# Fitting a minibinder to a polyketide synthase

The surface this binder covers is mostly helical: a patch of aromatic and aliphatic side chains, interspersed with small polar groups and bordered by charged residues, most of them acidic. It belongs to a polyketide synthase from Actinomycetes, and the sequence used here may represent a single domain.

Target sequence: MISETGTAPTADEIRRWLTERIAFYVDLPIERIDPDRKLTELGLDSIYVLTMCGDIEDRLGVVVDAAMVWDHPTVGALAGRLAEDVAEQR

The starting minibinder, 94 residues long: SAFERAVDRHVRKRARIFRKALLMLLLAGATKEELKDTLEKGIKVAIGSYREMAERAGVPVGGRQRRDIRYIRRELRKEYREFMREMEELGLIN

The predicted pose of the binder on its target:
């Protein structure tokens, strides 16, 4: 669940949202999305990574590129970095 | 309408993402078959994101959504054909 009242979303809220998006991209049940497994090992290829970056920008208002995903290549790591970025912009 | 403009922005955004993915794959040595597979994946995610956008906007499942989905498919296929033509003209694809 992403914040409704202007309060910055927590890393856990971002992680849950990312997990739902990734499950959609790769056609896996949400419970199969291990937050510590590399995104490429979950089946997230280049088109899905770029799509995810755009979805993140639309939902969270932060700019994300493929290099950031490469540097934080699990759902957990990416959610943590995004929570920092969102807090800094708000 | 505001929703029709949102669909146009959506298609333009997804086309830009798709073209970037095609270029990255081509430069990494992807085959024509792999580029075509990327088109099918790009269409899938563009339609999925469209359906979420339509749900938020209160546009019911029905003829309007089917028309918009057909438009999305057409525009991404057009982008693919244009990309392939341009790369052939540049000598990057045989």

Nothing here has been tested at the bench; the structures and the changes in binding all come from a model.

Two binder helices face the target. At the start, the first lies against target I47, L50 and T51 and forms salt bridges with D55 and D58. The second meets target Y25, I47, Y48 and T51 and pairs with the charges of R21, D27 and D45. Each candidate is made from the best design so far, the incumbent, and is judged against it. Mutated positions always belong to the binder.

## Candidate 1

Q: What happens with I to Y at position 17, in the first helix, plus V to H at position 45, in the second?

A: Predicted affinity decreases. In the incumbent, binder I17 rests on target L50 and T51, and binder V45 on target Y25, Y48 and T51. Larger, more polar rings may fit these spots poorly, but the model cannot place the candidate reliably, and the two effects are not separated.

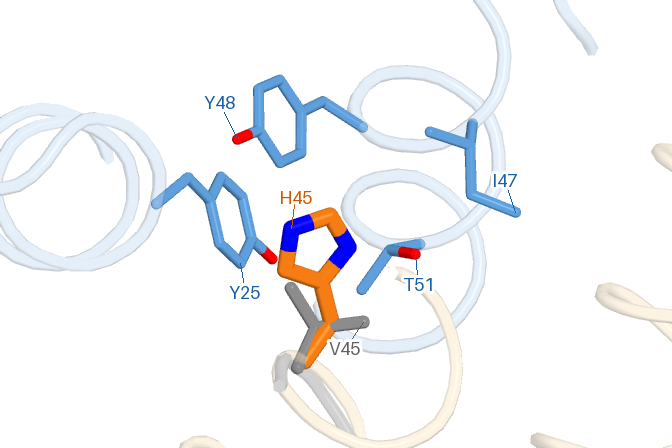
V to H at position 45, with the old side chain gray, the new one orange, and target Y25, I47, Y48 and T51 blue. Each close-up shows one of several predicted models, with close polar atoms joined by dashes; the text counts only contacts that most of the models share.

## Candidate 2

Q: How does K to R at position 44, in the second helix, fare?

A: Computed binding goes up, and this becomes the incumbent. Lysine formed a salt bridge with target D27. Arginine instead hydrogen-bonds to target Y48 and to the backbone of F24 and Y25. Its broad guanidinium group can donate in several directions, which probably anchors the helix better. Elsewhere, binder V45 loses touch with target T51, and binder R56 no longer sits near the like charge of target R59.

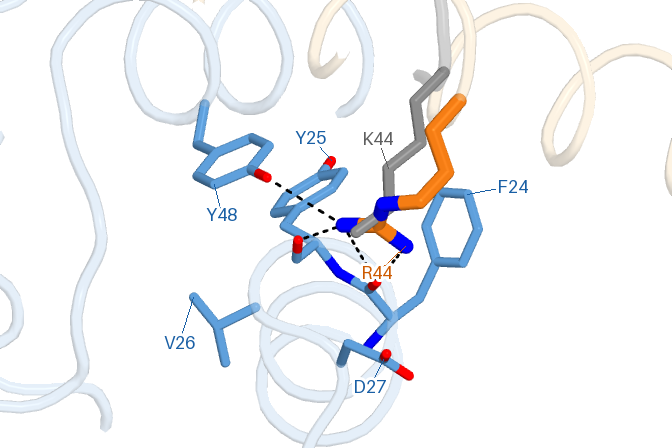
K to R at position 44, beside target F24, Y25, D27 and Y48.

## Candidate 3

Q: What about T to W at position 38 with R to I at position 44, both in the second helix?

A: By the model, this candidate is far less likely to bind, and its placement is uncertain. Isoleucine cannot supply the side-chain hydrogen bonds of binder R44, while tryptophan may crowd target I47, where the threonine rested. Either mutation could be responsible.

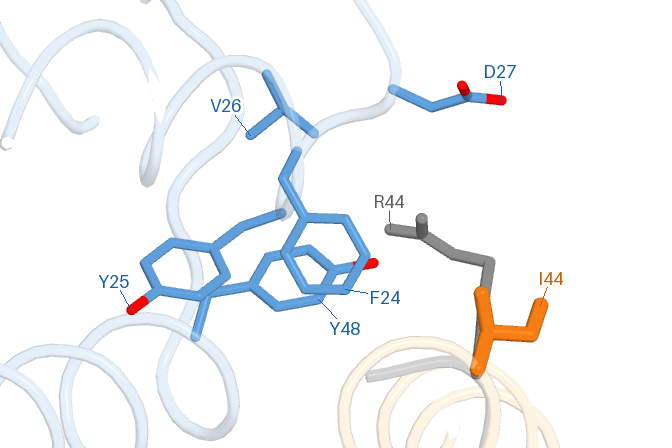
R to I at position 44, laid onto the earlier design's pose, near target F24, Y25, D27 and Y48.

## Candidate 4

Q: What does G to Y at position 42, in the second helix, do?

A: Computed binding goes down. The glycine only grazes target I47, which might suggest a gap to fill. No dependable pose emerges with tyrosine, however, so the space may be too tight for a ring.

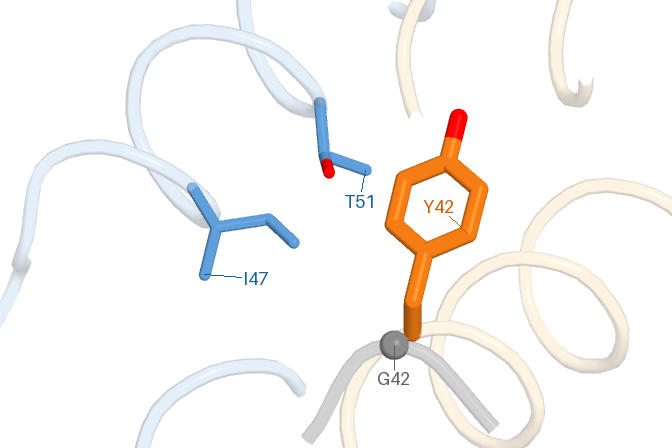
G to Y at position 42, with target I47 and T51.

## Candidate 5

Q: And K to A at position 41, one residue earlier?

A: Predicted affinity decreases sharply. Binder K41 does double duty: its charged tip pairs with target D45, and its hydrocarbon stem lies along target I47 and Y48. Alanine has neither the charge nor the reach, which may be why the model finds no convincing complex.

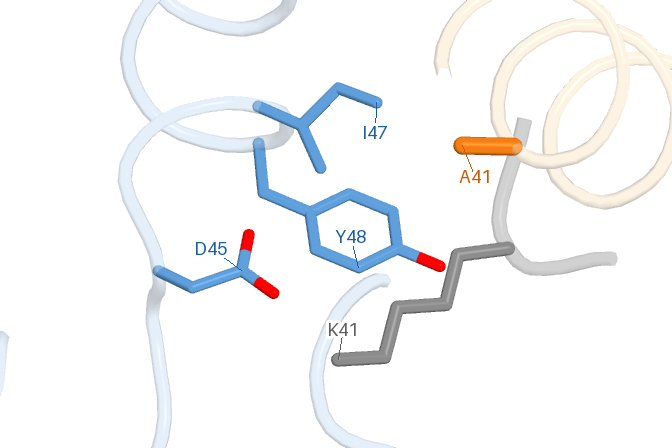
K to A at position 41, facing target D45, I47 and Y48.

## Candidate 6

Q: How does V to H at position 45 behave on its own?

A: Computed binding goes down steeply, with no settled pose. In this incumbent, the valine nestles against target F24 and Y48. A polar imidazole is probably a poor substitute for a compact hydrocarbon there, and this time the loss belongs to histidine alone.

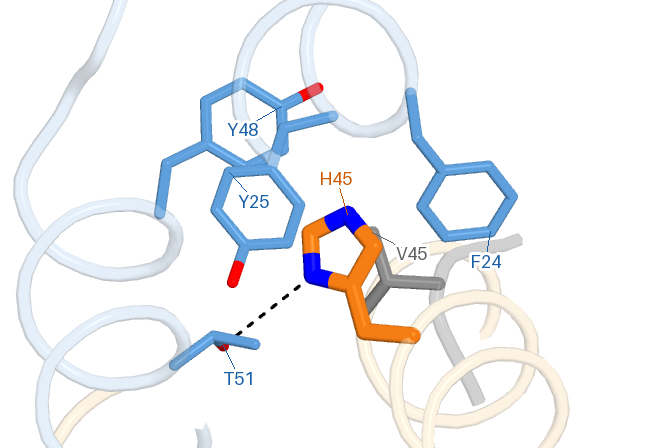
V to H at position 45, among target F24, Y25, Y48 and T51.

## Candidate 7

Q: What follows from R to D at position 44?

A: The design is much less likely to bind, according to the model, which cannot position it with confidence. Arginine donates hydrogen bonds to the backbone of target F24 and Y25. Aspartate is short, cannot donate, and would bring negative charge toward target D27.

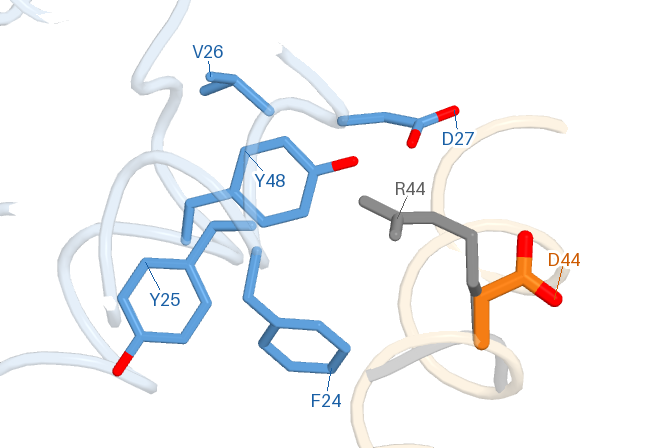
R to D at position 44, laid onto the earlier design's pose, with target F24, Y25, D27 and Y48.

## Candidate 8

Q: Where does V to M at position 45 lead?

A: Predicted affinity decreases. Methionine keeps the nonpolar character that valine presents to target F24 and Y48, but it is longer and more flexible. Shape seems to matter too, although there is no trustworthy pose to show how.

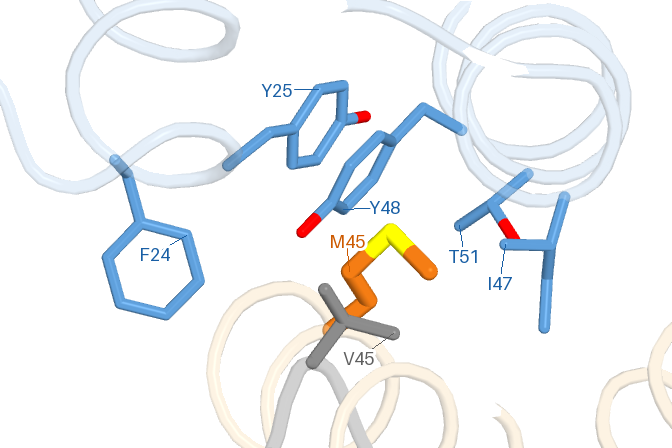
V to M at position 45, near target F24, Y25, I47, Y48 and T51.

## Candidate 9

Q: What is the effect of R to N at position 44?

A: Computed binding goes down a long way, and the binding geometry is unresolved. Asparagine can donate hydrogen bonds, but it is neutral and probably too short to reach target F24, Y25 and Y48 as arginine does.

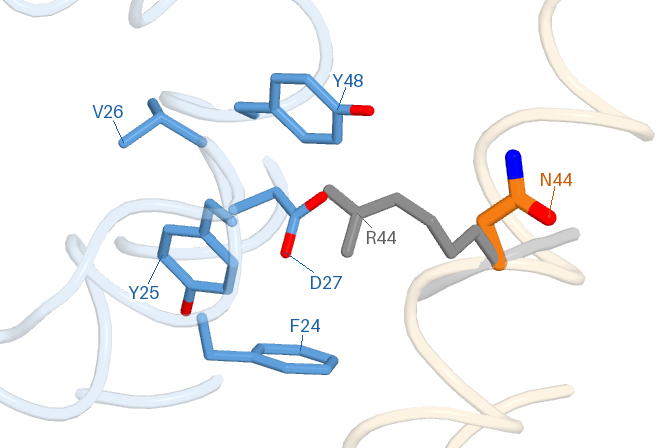
R to N at position 44, opposite target F24, Y25, D27 and Y48.

## Candidate 10

Q: In the first helix, what comes of A to I at position 21 with L to Y at position 25?

A: There is a large decrease in predicted affinity. Binder A21 sits against target I47, and binder L25 just brushes target S46. Added bulk could push the helix away, but with paired mutations and no reliable structure, neither can be singled out.

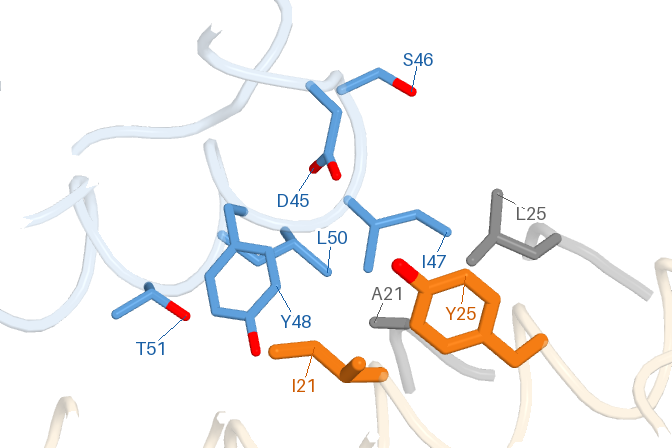
A to I at position 21 and L to Y at position 25, with target S46, I47 and their neighbours.

## Candidate 11

Q: How about F to R at position 18, also in the first helix?

A: The model rates binding far less likely and offers no firm pose. The phenylalanine makes only glancing contact with target I47, too little to explain so large an effect. Perhaps a charge is unwelcome beside that nonpolar side chain, or the ring supports the binder's own fold.

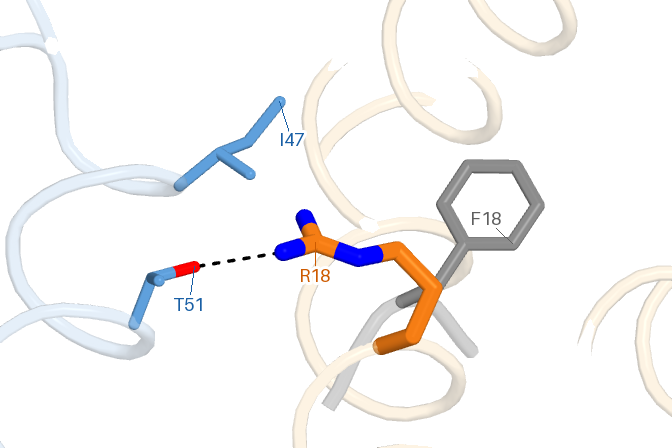
F to R at position 18, near target I47 and T51.

## Candidate 12

Q: What if F to N at position 18 accompanies R to A at position 44?

A: Predicted affinity decreases. Asparagine skims target I47 as phenylalanine did, while alanine loses arginine's hydrogen bonds and holds no stable contact. Binder R14 trades its salt bridge with target D55 for a hydrogen bond to T51, and binder V45 shifts from target F24 to T51. The missing arginine is a plausible cause, though it is not isolated here.

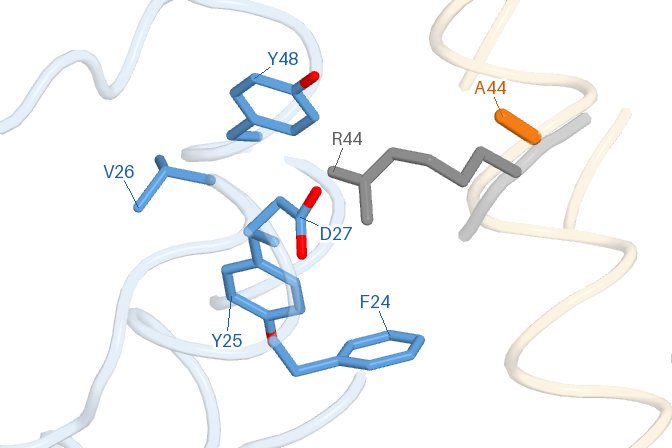
R to A at position 44, with target F24, Y25, D27 and Y48.

## Candidate 13

Q: What does L to D at position 25, in the first helix, do?

A: Predicted affinity increases greatly, and the new incumbent carries both D25 and R44. Leucine scarcely met target S46, whereas aspartate hydrogen-bonds to it. A small polar serine plausibly favors a carboxylate over a hydrocarbon as its neighbour.

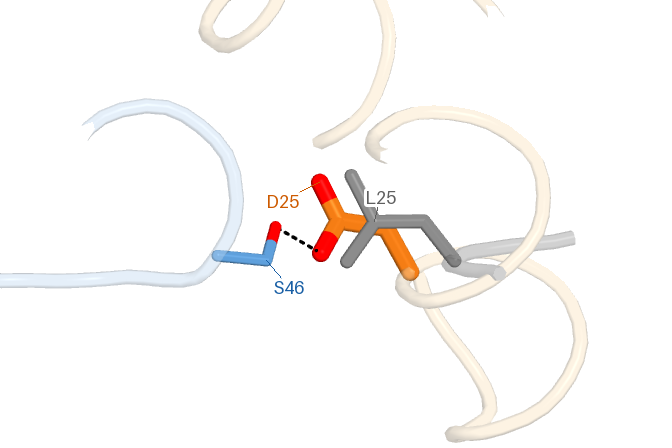
L to D at position 25, next to target S46.

## Candidate 14

Q: How does D to N at position 25 compare?

A: Computed binding goes down, so aspartate stays. Asparagine also hydrogen-bonds to target S46, and the contacts alone do not explain the difference. A charged acceptor may make a stronger bond than a neutral amide.

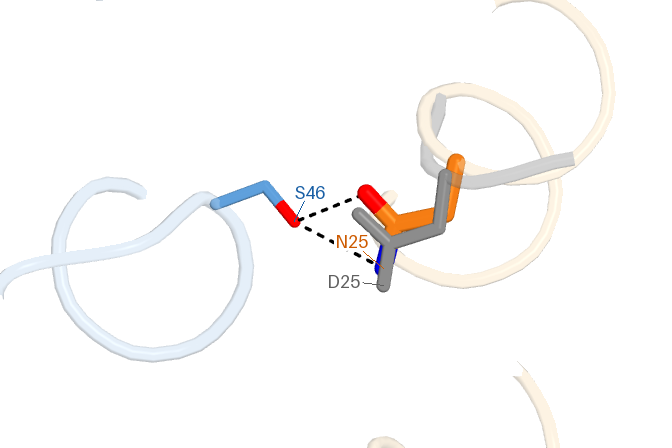
D to N at position 25, beside target S46.

## Candidate 15

Q: What happens with R to Q at position 44?

A: Binding becomes less likely, by the model. Glutamine finds no lasting partner in place of target F24, Y25 and Y48, presumably for lack of arginine's reach and charge. Binder V45 also moves from target F24 to T51, and binder D37 comes close to target D45, another negative charge.

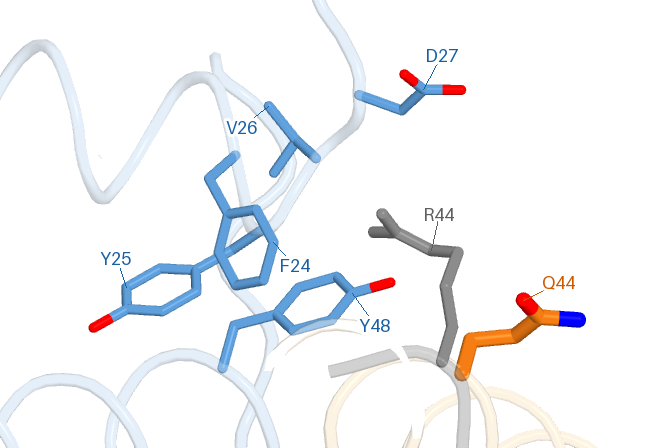
R to Q at position 44, near target F24, Y25, D27 and Y48.

## Candidate 16

Q: What about R to H at position 14 with K to E at position 20, both in the first helix?

A: Computed binding goes up, and both mutations join the incumbent. Histidine gives up arginine's salt bridge with target D55 and only grazes T51, but binder K13 now pairs with target D55 as well as D58. Glutamate leans on target L50 as lysine did, probably through its hydrocarbon stem. The rearranged charges may help, though neither mutation can take the credit alone.

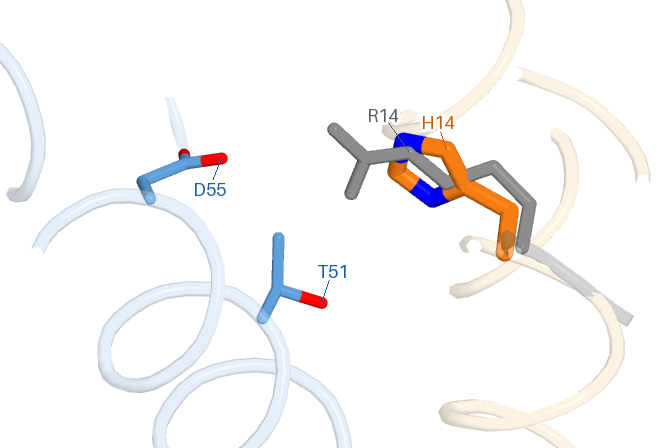
R to H at position 14, with target T51 and D55.

## Candidate 17

Q: Where does V to E at position 45 leave the design?

A: Predicted affinity decreases steeply. Valine now touches target F24, Y25, Y48 and T51; glutamate keeps the last two and adds I47. Binder E52 gains contact with target F24, but binder K41 loses target Y48 and binder R44 loses its bond to the target F24 backbone. A carboxylate in this nonpolar spot probably pays to shed its water while also unsettling its neighbours.

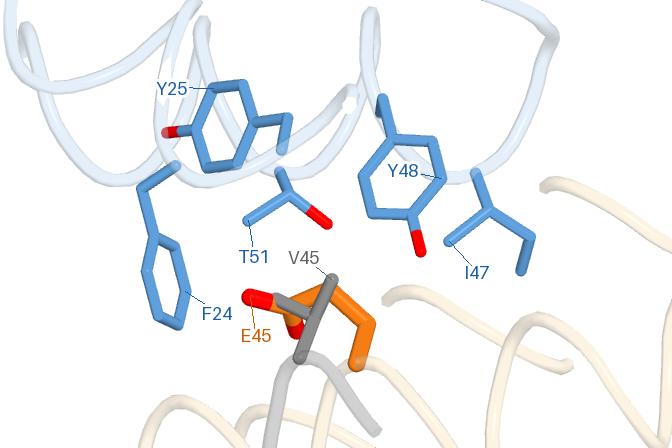
V to E at position 45, among target F24, Y25, I47, Y48 and T51.

## Candidate 18

Q: What is the result of D to P at position 25?

A: The model makes this design less likely to bind. The hydrogen bond to target S46 gives way to a faint touch, and neighbouring binder M24 loses target L50 and W70. Proline lacks a backbone NH and may distort the helix locally.

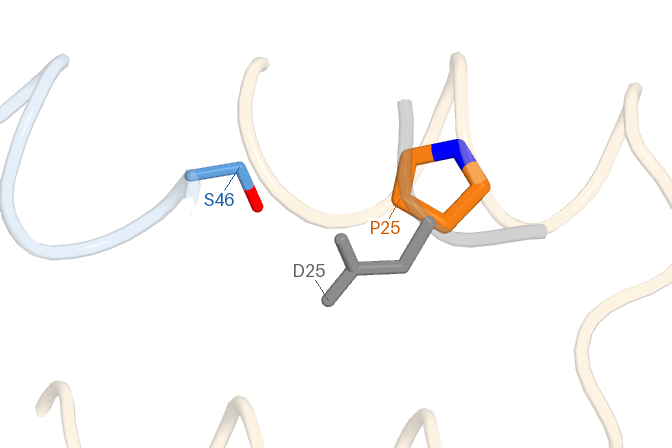
D to P at position 25, near target S46.

## Candidate 19

Q: How does A to L at position 21 fare together with K to E at position 41?

A: Computed binding goes down sharply, leaving no credible pose. Leucine may crowd target I47 where alanine fitted, and glutamate would face target D45 with a like charge where lysine made a salt bridge. Their shares of the loss cannot be separated.

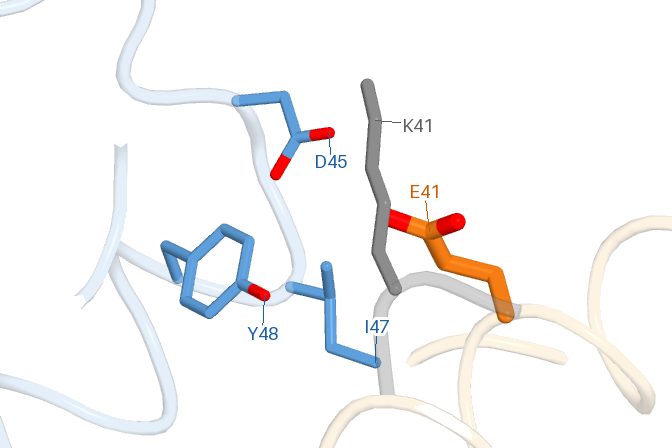
K to E at position 41, with target D45, I47 and Y48.

## The resulting design

The best design overall is candidate 16, whose predicted affinity is far higher than that of the start. It carries R to H at position 14, K to E at position 20, L to D at position 25 and K to R at position 44.

Final sequence: SAFERAVDRHVRKHARIFREALLMDLLAGATKEELKDTLEKGIRVAIGSYREMAERAGVPVGGRQRRDIRYIRRELRKEYREFMREMEELGLIN

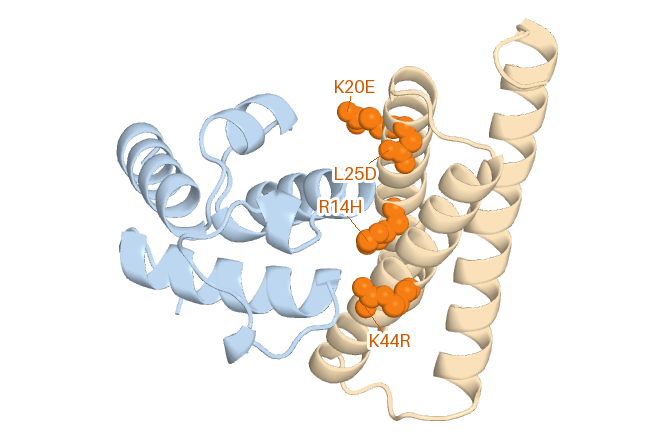
The whole final complex, with the target pale blue, the binder pale orange, and side chains that differ from the start as orange spheres.

## What this target wants from a binder

The predictions favor a closely fitted nonpolar centre. Binder I17, F18, A21 and M24 together cover target I47, L50, T51 and W70. Position 45 is best served by compact valine against target F24, Y25, Y48 and T51, ahead of histidine, methionine or glutamate.

Around that centre, they favor specific polar side chains: arginine at 44 for target Y48 and the backbone of F24 and Y25, aspartate at 25 for target S46, and lysine at 41 for target D45, I47 and Y48. Salt bridges complete the modelled rim, from binder K13 to target D55 and D58 and from binder E52 to target R21.

The predictions argue against shortening the side chain at 41 or 44, putting arginine at 18 or tyrosine at 42, and exchanging the aspartate at 25 for asparagine or proline. Extra bulk at 17, 21 and 38 is also suspect, although it appears only alongside other mutations.